# A helical minibinder against Hamiltosporidium ALG13

A phenylalanine ends the chain of the target, the UDP-N-acetylglucosamine transferase subunit ALG13 from Hamiltosporidium. It tips a long loop that, together with neighbouring helices, forms the site addressed here by a three-helix minibinder of 66 residues.

Target sequence: MKLLVTVGSTSFDLLIKKIVENIHILQKKFTKIFIQTGETNEKFNKIENVTIINYKYPLPIDIYDVILTHGGTGTILESLFANKSTFVIINENLKHNHQSDFVKRMEAYIHIVSLQNVIEMLIQDNLLPKKKLLPSKEILF

Starting design: SLYENLEGMSREELEELFREAFNELSPNMPEEYKEQAVSFVKEFFTKEDLIELARHLGRKIEARNQ

Backbone model:
């Protein structure tokens, strides 16, 4: 399976650090990991089969299986329409009430996670989407 | 362009803009999947959600055309 992590254009260094600190655990499940870090001054060592980049547009959602994203409406919709297993973590340091409300409305389709449980949720045996929008794997975007 | 004055658009105009962007980005998508996507957006998206989505799709269209 392949994992994409994105935090949008701002920073979410606590999440990125947690992903990188647990990268070897994640690599037991994910053969490729793409991490879009947003605005950060942190430097990361090179890790085999792991791409770490501040900004990437468009995000290569279509070639990954599991998407961990912040509450960006467009990114969540793109992931769901591509029939990806979608995990959403809200950056509580960014007070975006609109995104929190949207994420709550989407709860039947996504896995809402926290910093405390994100690694455990990502390594669980069953990562199927909770509810599919489309019966096939047609790429919408 | 159509993506420059989103906040002045009605919800119905934003829904049509989404359908047009969808058709441009996914021209080979079967009609039943397009209708399912449109129905999902109509049911779960507020006007603010539609504006944010339209910005996202507009950027994808512009990136494709470059």
């Amino acid at each position: 399976m392949k994992l994409l992590v994105t935090v949008g254009s701002t920073s979410f260094d606590l999440l990125i650090k947690k992903i990188v600190e647990n990268i070897h655990i994640l690599q037991k499940k994910f053969t490729k990991i793409f991490i879009q870090t947003g605005e950060t001054n942190e430097k990361f060592n090179k890790i085999e089969n792991v791409t770490i980049i501040n900004y990437k547009y468009p995000l290569p959602i279509d070639i990954y299986d599991v998407i961990l994203t912040h509450g960006g409406t467009g990114t969540i919709l793109e992931s769901l329409f591509a029939n990806k297993s979608t995990f959403v973590i809200i950056n509580e340091n960014l007070k975006h009430n609109h995104q929190s409300d949207f994420v709550k409305r989407m709860e039947a389709y996504i896995h809402i996670v926290s910093l405390q449980n994100v690694i455990e949720m990502l390594i669980q045996d069953n990562l199927l989407p909770k509810k599919k929008l489309l019966p096939s794997k047609e790429i919408l975007f | 362009s159509l993506y420059e004055n989103l906040e002045g658009m009605s919800r119905e105009e934003l829904e049509e803009l989404f359908r047009e962007a969808f058709n441009e980005l996914s021209p080979n998508m079967p009609e039943e999947y397009k209708e399912q996507a449109v129905s999902f957006v109509k049911e779960f998206f507020t006007k603010e959600d539609l504006i944010e989505l339209a910005r996202h799709l507009g950027r994808k269209i512009e990136a494709r055309n470059q």

All structures and all changes in binding described here come from computation, and none has been checked by experiment. Each trial is made on the best design so far and judged against it.

## F22L and K60L

The replacements F22L and K60L are together predicted to improve binding. In the binder's first helix, position 22 shifts its contact from the target's Leu140 to the terminal Phe141. In the third helix, Leu60 gives up the lysine's salt bridge with the target's Glu78 and its contact with Phe141, but still lies against Glu78 and now rests on Tyr57. Nonpolar packing may be worth more here than an ion pair, although either replacement could be responsible. Both are carried forward.

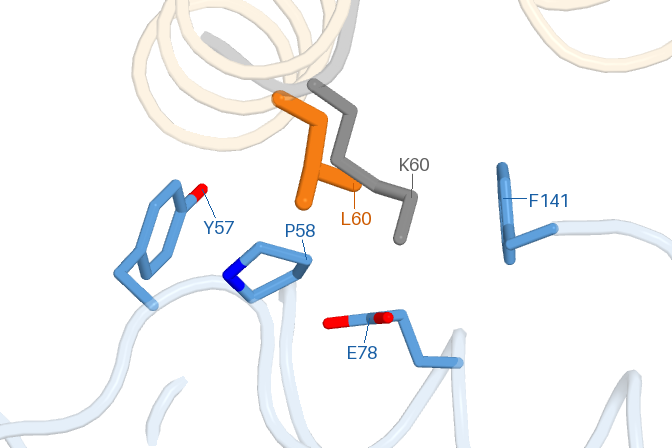
K60L beside the target's Tyr57, Pro58, Glu78 and Phe141, with the old side chain gray, the new one orange and target residues blue. The close-ups each come from a single predicted structure, whose polar contacts are dashed; the text follows the consensus of the predictions, so the two can differ.

## A37E and L53H

Combining A37E with L53H is predicted to impair binding severely. Ala37, in the second helix, touches the target's Phe81, and Leu53, in the third, touches its Leu77. The variant cannot be placed reliably on the target, so its contacts are unknown. Burying polar groups against this hydrophobic surface is a likely cost.

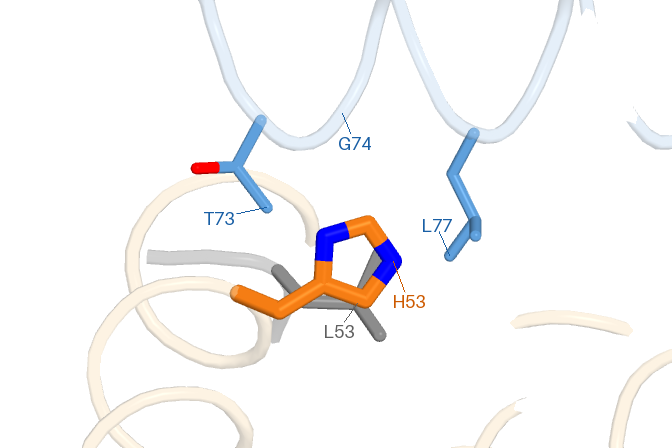
L53H near the target's Thr73, Gly74 and Leu77.

## Y33H

On its own, Y33H is predicted to improve binding. Tyr33, in the second helix, lies against Pro135 and Glu138 of the target's terminal loop; histidine keeps only the proline contact. Meanwhile the binder's Met29 reaches Glu138, and its Leu22 moves from the target's Phe141 to Phe81. The smaller ring may let its neighbours settle differently. His33 is retained.

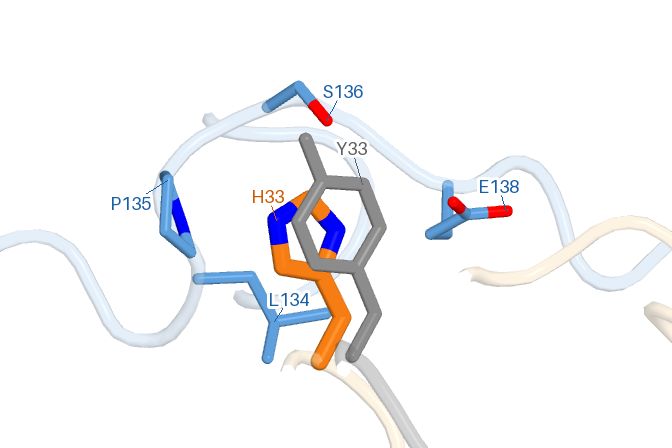
Y33H beside the target's Leu134, Pro135, Ser136 and Glu138.

## F40E and R64Y

With F40E and R64Y, the prediction is a large impairment of binding. Phe40, in the second helix, nestles among the target's Leu77, Met106, Tyr109 and Leu133, while Arg64, late in the third, hydrogen-bonds to the backbone of the target's Leu140. No dependable model of the complex emerges. A carboxylate is a poor chemical match for that nonpolar cluster, though losing the arginine may also matter.

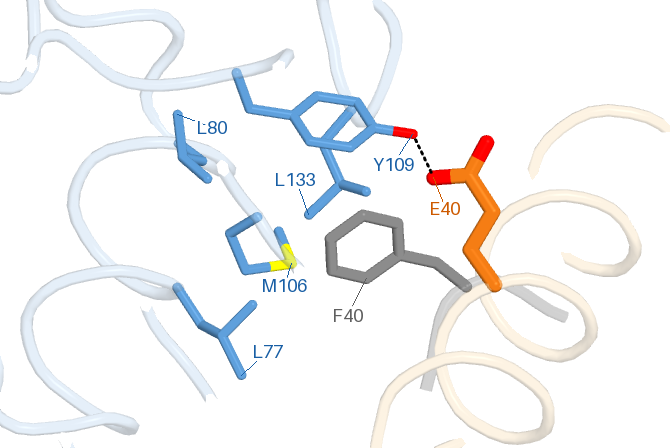
F40E among the target's Leu77, Leu80, Met106, Tyr109 and Leu133.

## F44M and E52T

The pair F44M and E52T is predicted to impair binding. Phe44 closes the second helix and covers the target's Arg105, Met106 and Tyr109. Methionine keeps the backbone hydrogen bond and packing with Arg105 but leaves the other residues. In the third helix, Thr52 only grazes the target's Thr73, which glutamate both touched and hydrogen-bonded. Each replacement thins the interface.

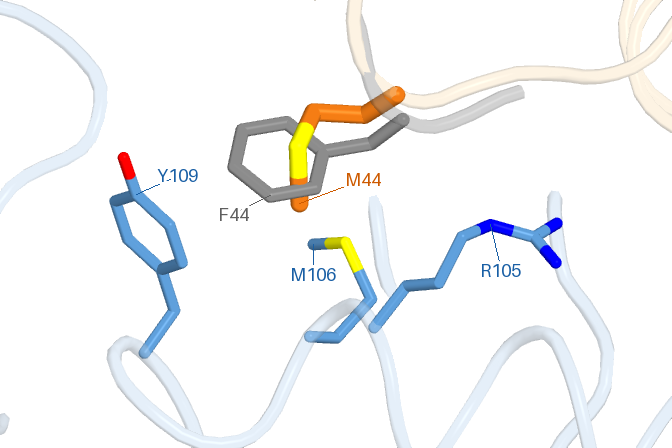
F44M facing the target's Arg105, Met106 and Tyr109.

## H33L and F44Y

Introducing H33L and F44Y is predicted to impair binding. Leu33 leaves the target's Pro135 for Leu134, Lys137 and Ile139, and the binder's Met29 loses the target's Glu138. Tyr44 retains Met106, Tyr109 and the backbone hydrogen bond to Arg105, but no longer packs against that arginine. Either the altered fit along the loop or the added hydroxyl could be the cost.

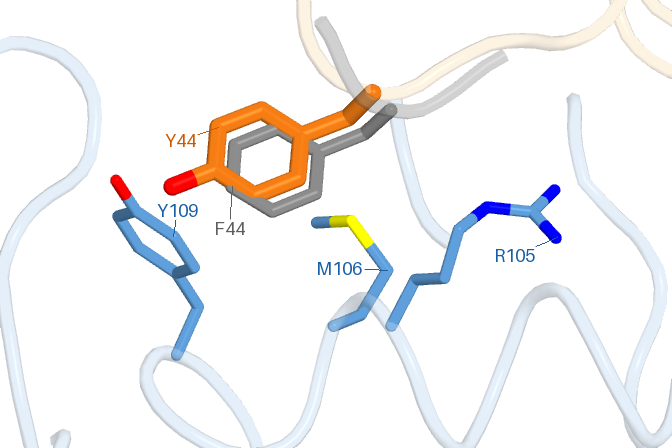
F44Y facing the target's Arg105, Met106 and Tyr109.

## M29V

The single replacement M29V is predicted to impair binding. Met29, in the loop between the first two helices, leans on the target's Glu138. Valine meets Ile139 instead, and the binder's His33 loses the target's Pro135. Despite hydrogen bonds gained elsewhere, a short, branched side chain appears to suit this spot less well than a long, flexible one.

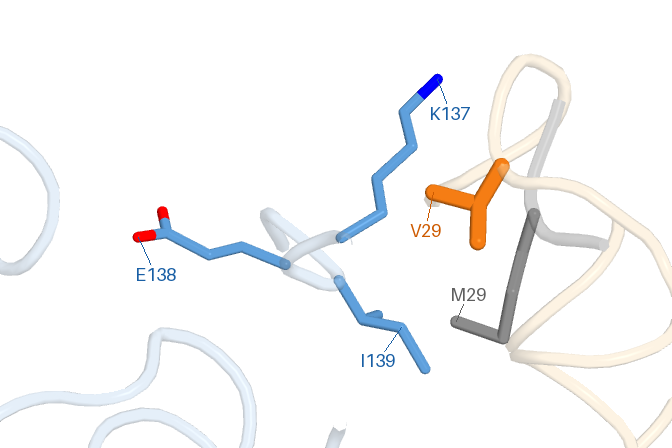
M29V near the target's Lys137, Glu138 and Ile139.

## H33D and L60K

Together, H33D and L60K are predicted to impair binding. Asp33 keeps the target's Pro135, reaches Ile139 and hydrogen-bonds to the side chain and backbone of Ser136. Lys60 recovers the salt bridge with the target's Glu78 and touches Phe141, but stops packing on Tyr57. The added polar contacts may not repay the cost of stripping water from charged groups, and Asp33 may also be repelled by the target's Glu138.

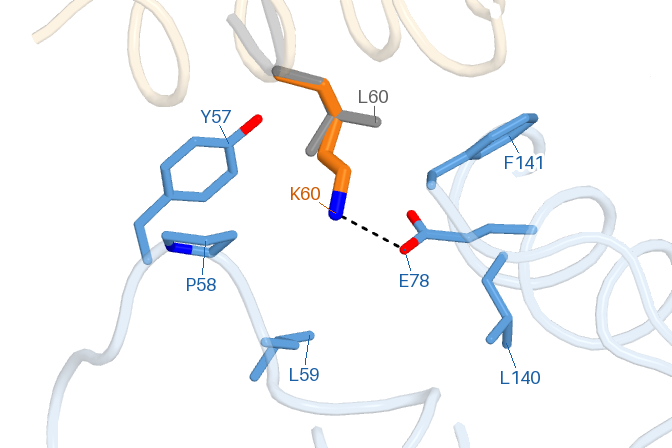
L60K near the target's Tyr57, Pro58, Glu78 and Phe141.

## L22V and F44D

A large impairment of binding is predicted for L22V with F44D. Val22 falls short of the target's Phe81 and finds no lasting partner. Asp44 merely brushes the target's Arg105, abandoning Met106, Tyr109 and the backbone hydrogen bond. Although its charge complements the arginine, no salt bridge appears, and both positions lose nonpolar contact.

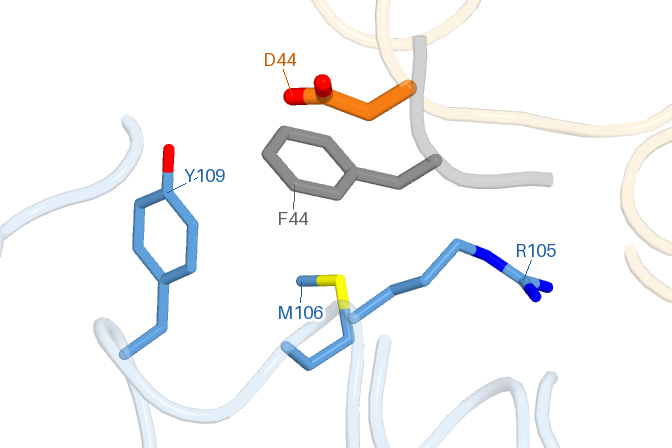
F44D facing the target's Arg105, Met106 and Tyr109.

## L2P and H33N

The replacements L2P and H33N are predicted to improve binding. Position 2, at the binder's amino end, stays clear of the target in both forms. Asn33 exchanges the histidine's contact with the target's Pro135 for packing on Leu134 and Glu138, and hydrogen-bonds to Glu138 and to the side chain and backbone of Ser136. The binder's Gln36 also gains a hydrogen bond to the backbone of the target's Leu133.

A neutral amide can both donate and accept hydrogen bonds, making Asn33 the likelier contributor, though it is not tested alone. Both replacements are carried forward.

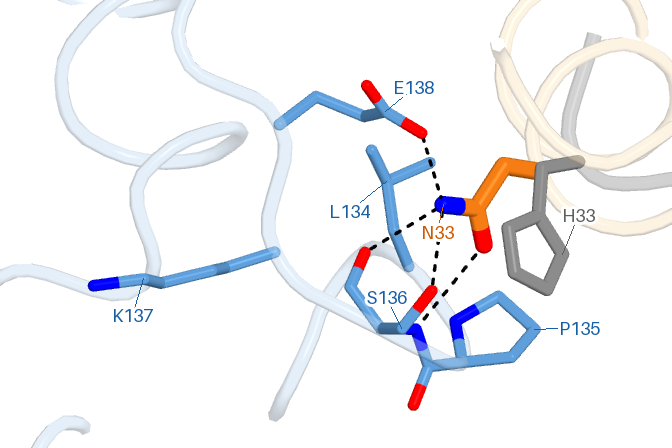
H33N beside the target's loop from Leu134 to Glu138.

## E16D and R55Q

Predicted binding is essentially unchanged by E16D and R55Q. These positions, in the first and third helices, make no sustained contact with the target before or after, which probably explains their tolerance. Neither replacement is kept.

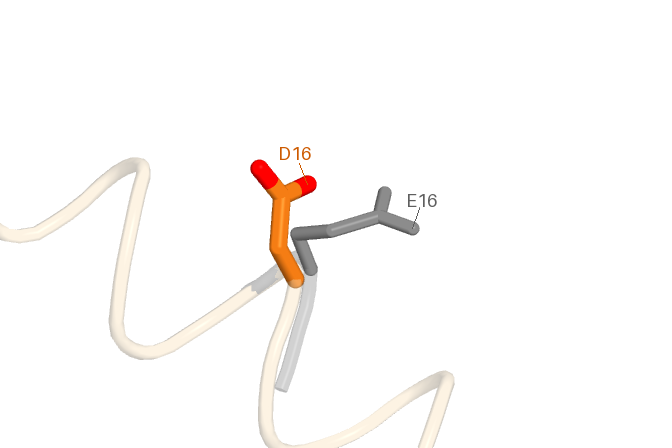
E16D, with no target residue close enough to be drawn.

## M29K and N33F

Pairing M29K with N33F is predicted to impair binding greatly. Lys29 adds a salt bridge with the target's Glu138 and a hydrogen bond to the backbone of Ile139. Phe33 spreads over the target's Leu134, Ser136, Glu138 and Leu140, but cannot make the asparagine's hydrogen bonds. The binder's Ser26 and Gln36 also lose theirs, to Glu138 and Leu133 respectively. The new contacts seem a poor exchange for that network.

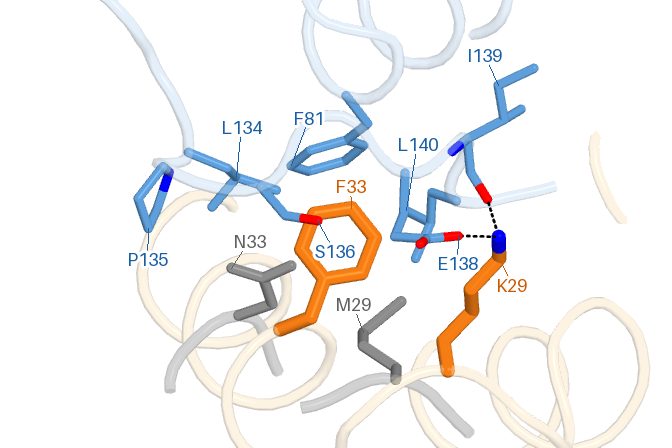
N33F and M29K near the target's Phe81, Leu134, Ser136, Glu138, Ile139 and Leu140.

## Q36R and R59H

Q36R and R59H leave predicted binding about where it was. In the second helix, Arg36 preserves the glutamine's contacts with the target's Leu133, Leu134 and Pro135 and adds a hydrogen bond to Tyr109, while the binder's Phe44 loses touch with that tyrosine. In the third helix, His59 rests on the target's Tyr57 as arginine did. Gains and losses may cancel, and the pair is not adopted.

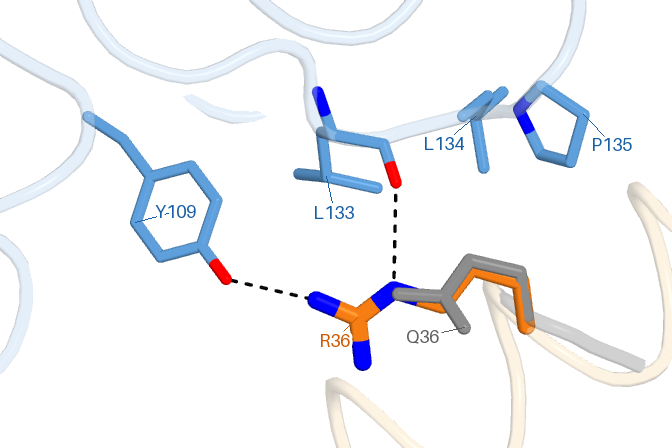
Q36R near the target's Tyr109, Leu133, Leu134 and Pro135.

## N33A and L60I

Binding is predicted to be strongly impaired by N33A with L60I. Ala33 touches only the target's Pro135 and has no polar group for Ser136 or Glu138. Leu60 by now contacts the target's Tyr57, Pro58, Glu78 and Phe141, whereas isoleucine keeps only Phe141 and loses the backbone hydrogen bond to Tyr57. Branching nearer the backbone may spoil the fit, but the damage cannot be assigned to one replacement.

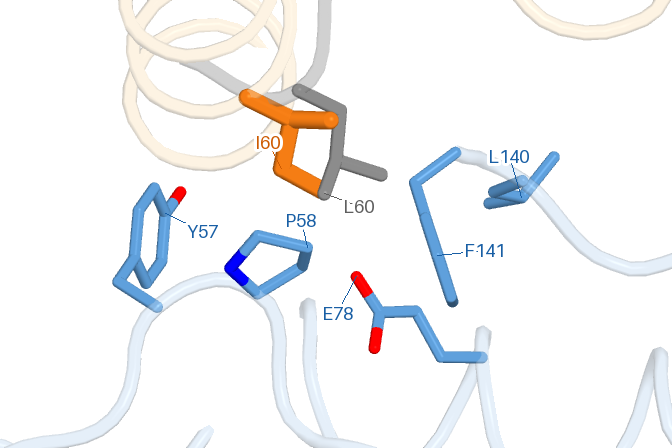
L60I among the target's Tyr57, Pro58, Glu78, Leu140 and Phe141.

## L25S

L25S alone is predicted to impair binding. Leu25, at the end of the first helix, only skims the target's Leu140, and serine actually gains contact with Phe141, so the local contacts do not explain the result. Farther off, the binder's Phe44 loses the target's Met106 and its Leu60 loses the hydrogen bond to Tyr57. The leucine may help hold the binder's helices in position.

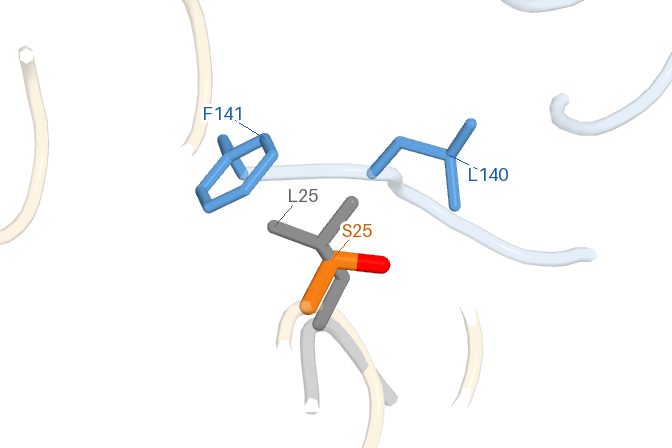
L25S near the target's Leu140 and Phe141.

## N33E and F44L

For N33E with F44L, the prediction is impaired binding. Glu33 still hydrogen-bonds to the target's Ser136 but loses Glu138, whose negative charge it shares. Leu44 keeps the backbone hydrogen bond to the target's Arg105 but none of the packing on Arg105, Met106 and Tyr109. Like-charge repulsion and the missing flat ring are both plausible causes.

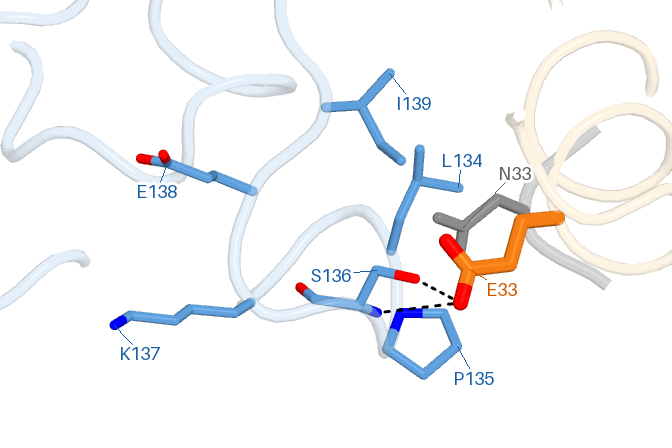
N33E beside the target's loop from Leu134 to Ile139.

## P30A and E32K

No appreciable change in binding is predicted for P30A with E32K. Position 30, in the loop before the second helix, stays at the fringe of the target's Glu138. Just inside that helix, Lys32 lies on the target's Pro135 as glutamate did, suggesting that this contact depends little on charge. The best design so far stands.

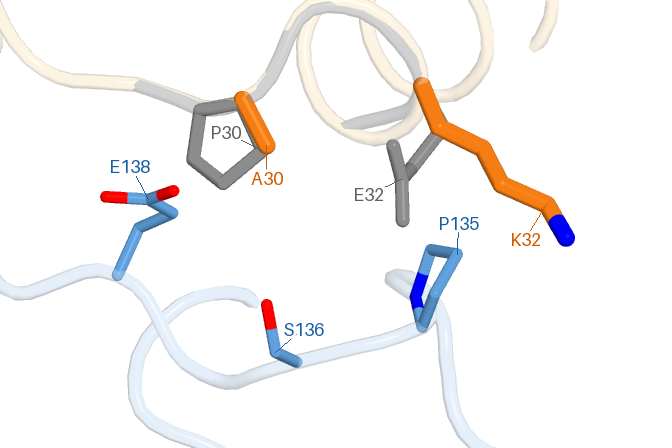
E32K and P30A near the target's Pro135, Ser136 and Glu138.

## L53F and L60N

The combination of L53F and L60N is predicted to impair binding. Phe53 keeps the target's Leu77 and adds Phe81, but the binder's Phe18 loses Leu77 and its Phe45 loses the target's Phe102. Asn60 gains hydrogen bonds to the target's Tyr57 and Leu140 backbone while ceasing to pack on Tyr57, Pro58 and Glu78. The larger ring may crowd its neighbours, or the amide may be a poor substitute for nonpolar bulk.

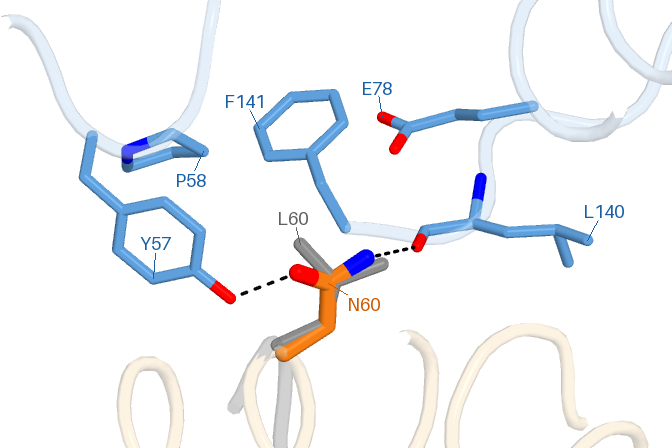
L60N among the target's Tyr57, Pro58, Glu78, Leu140 and Phe141.

## L22W and S26N

L22W and S26N together are predicted to impair binding sharply. Trp22 spans the target's Phe81 and Leu77. In the loop after the first helix, Asn26 loses the serine's hydrogen bond to the target's Glu138, and the binder's Asn33 also parts from the target's Ser136. Either the bulky indole or the longer amide could be disturbing the fit along the terminal loop.

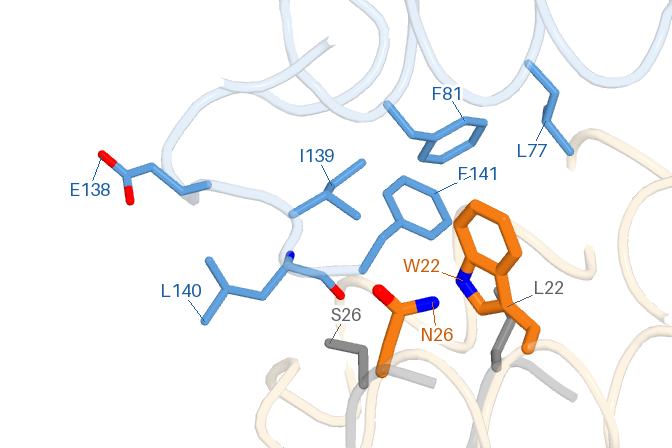
L22W and S26N near the target's Leu77, Phe81, Glu138 and Phe141.

## The resulting design

The best design overall comes from the L2P and H33N trial. It differs from the start by L2P, F22L, Y33N and K60L, has a confidently modelled interface, and is predicted to bind far better.

Final design: SPYENLEGMSREELEELFREALNELSPNMPEENKEQAVSFVKEFFTKEDLIELARHLGRLIEARNQ

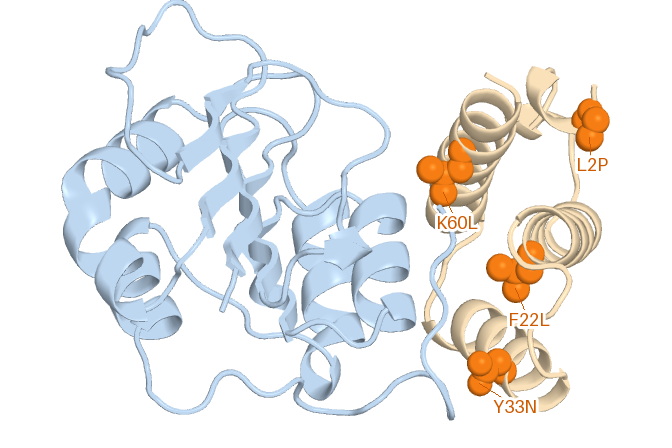
The final complex, with the target pale blue, the binder pale orange and side chains that differ from the start as orange spheres.

## What this target wants from a binder

The predictions favor a nonpolar centre. The binder's Phe18, Leu22, Ala37 and Leu53 cover the target's Leu77 and Phe81, while its Phe40 and Phe44 meet Met106 and Tyr109. Phenylalanine at 44 is preferred to every alternative tried, and leucine at 22 to a smaller or larger residue, although all these comparisons involve a second replacement.

Along the target's terminal loop, they favor a small, neutral amide at binder position 33 to hydrogen-bond with Ser136 and Glu138, supported by serine at 26, methionine at 29 and a hydrogen-bond donor at 36. Leucine is favored at 25, and at 60, where it fits among the target's Tyr57, Pro58, Glu78 and Phe141. Positions 16, 30, 32, 55 and 59 appear more forgiving.

The predictions argue against charges in the nonpolar centre, against acidic or hydrophobic side chains at 33, and against trading established packing for an extra salt bridge or hydrogen bond.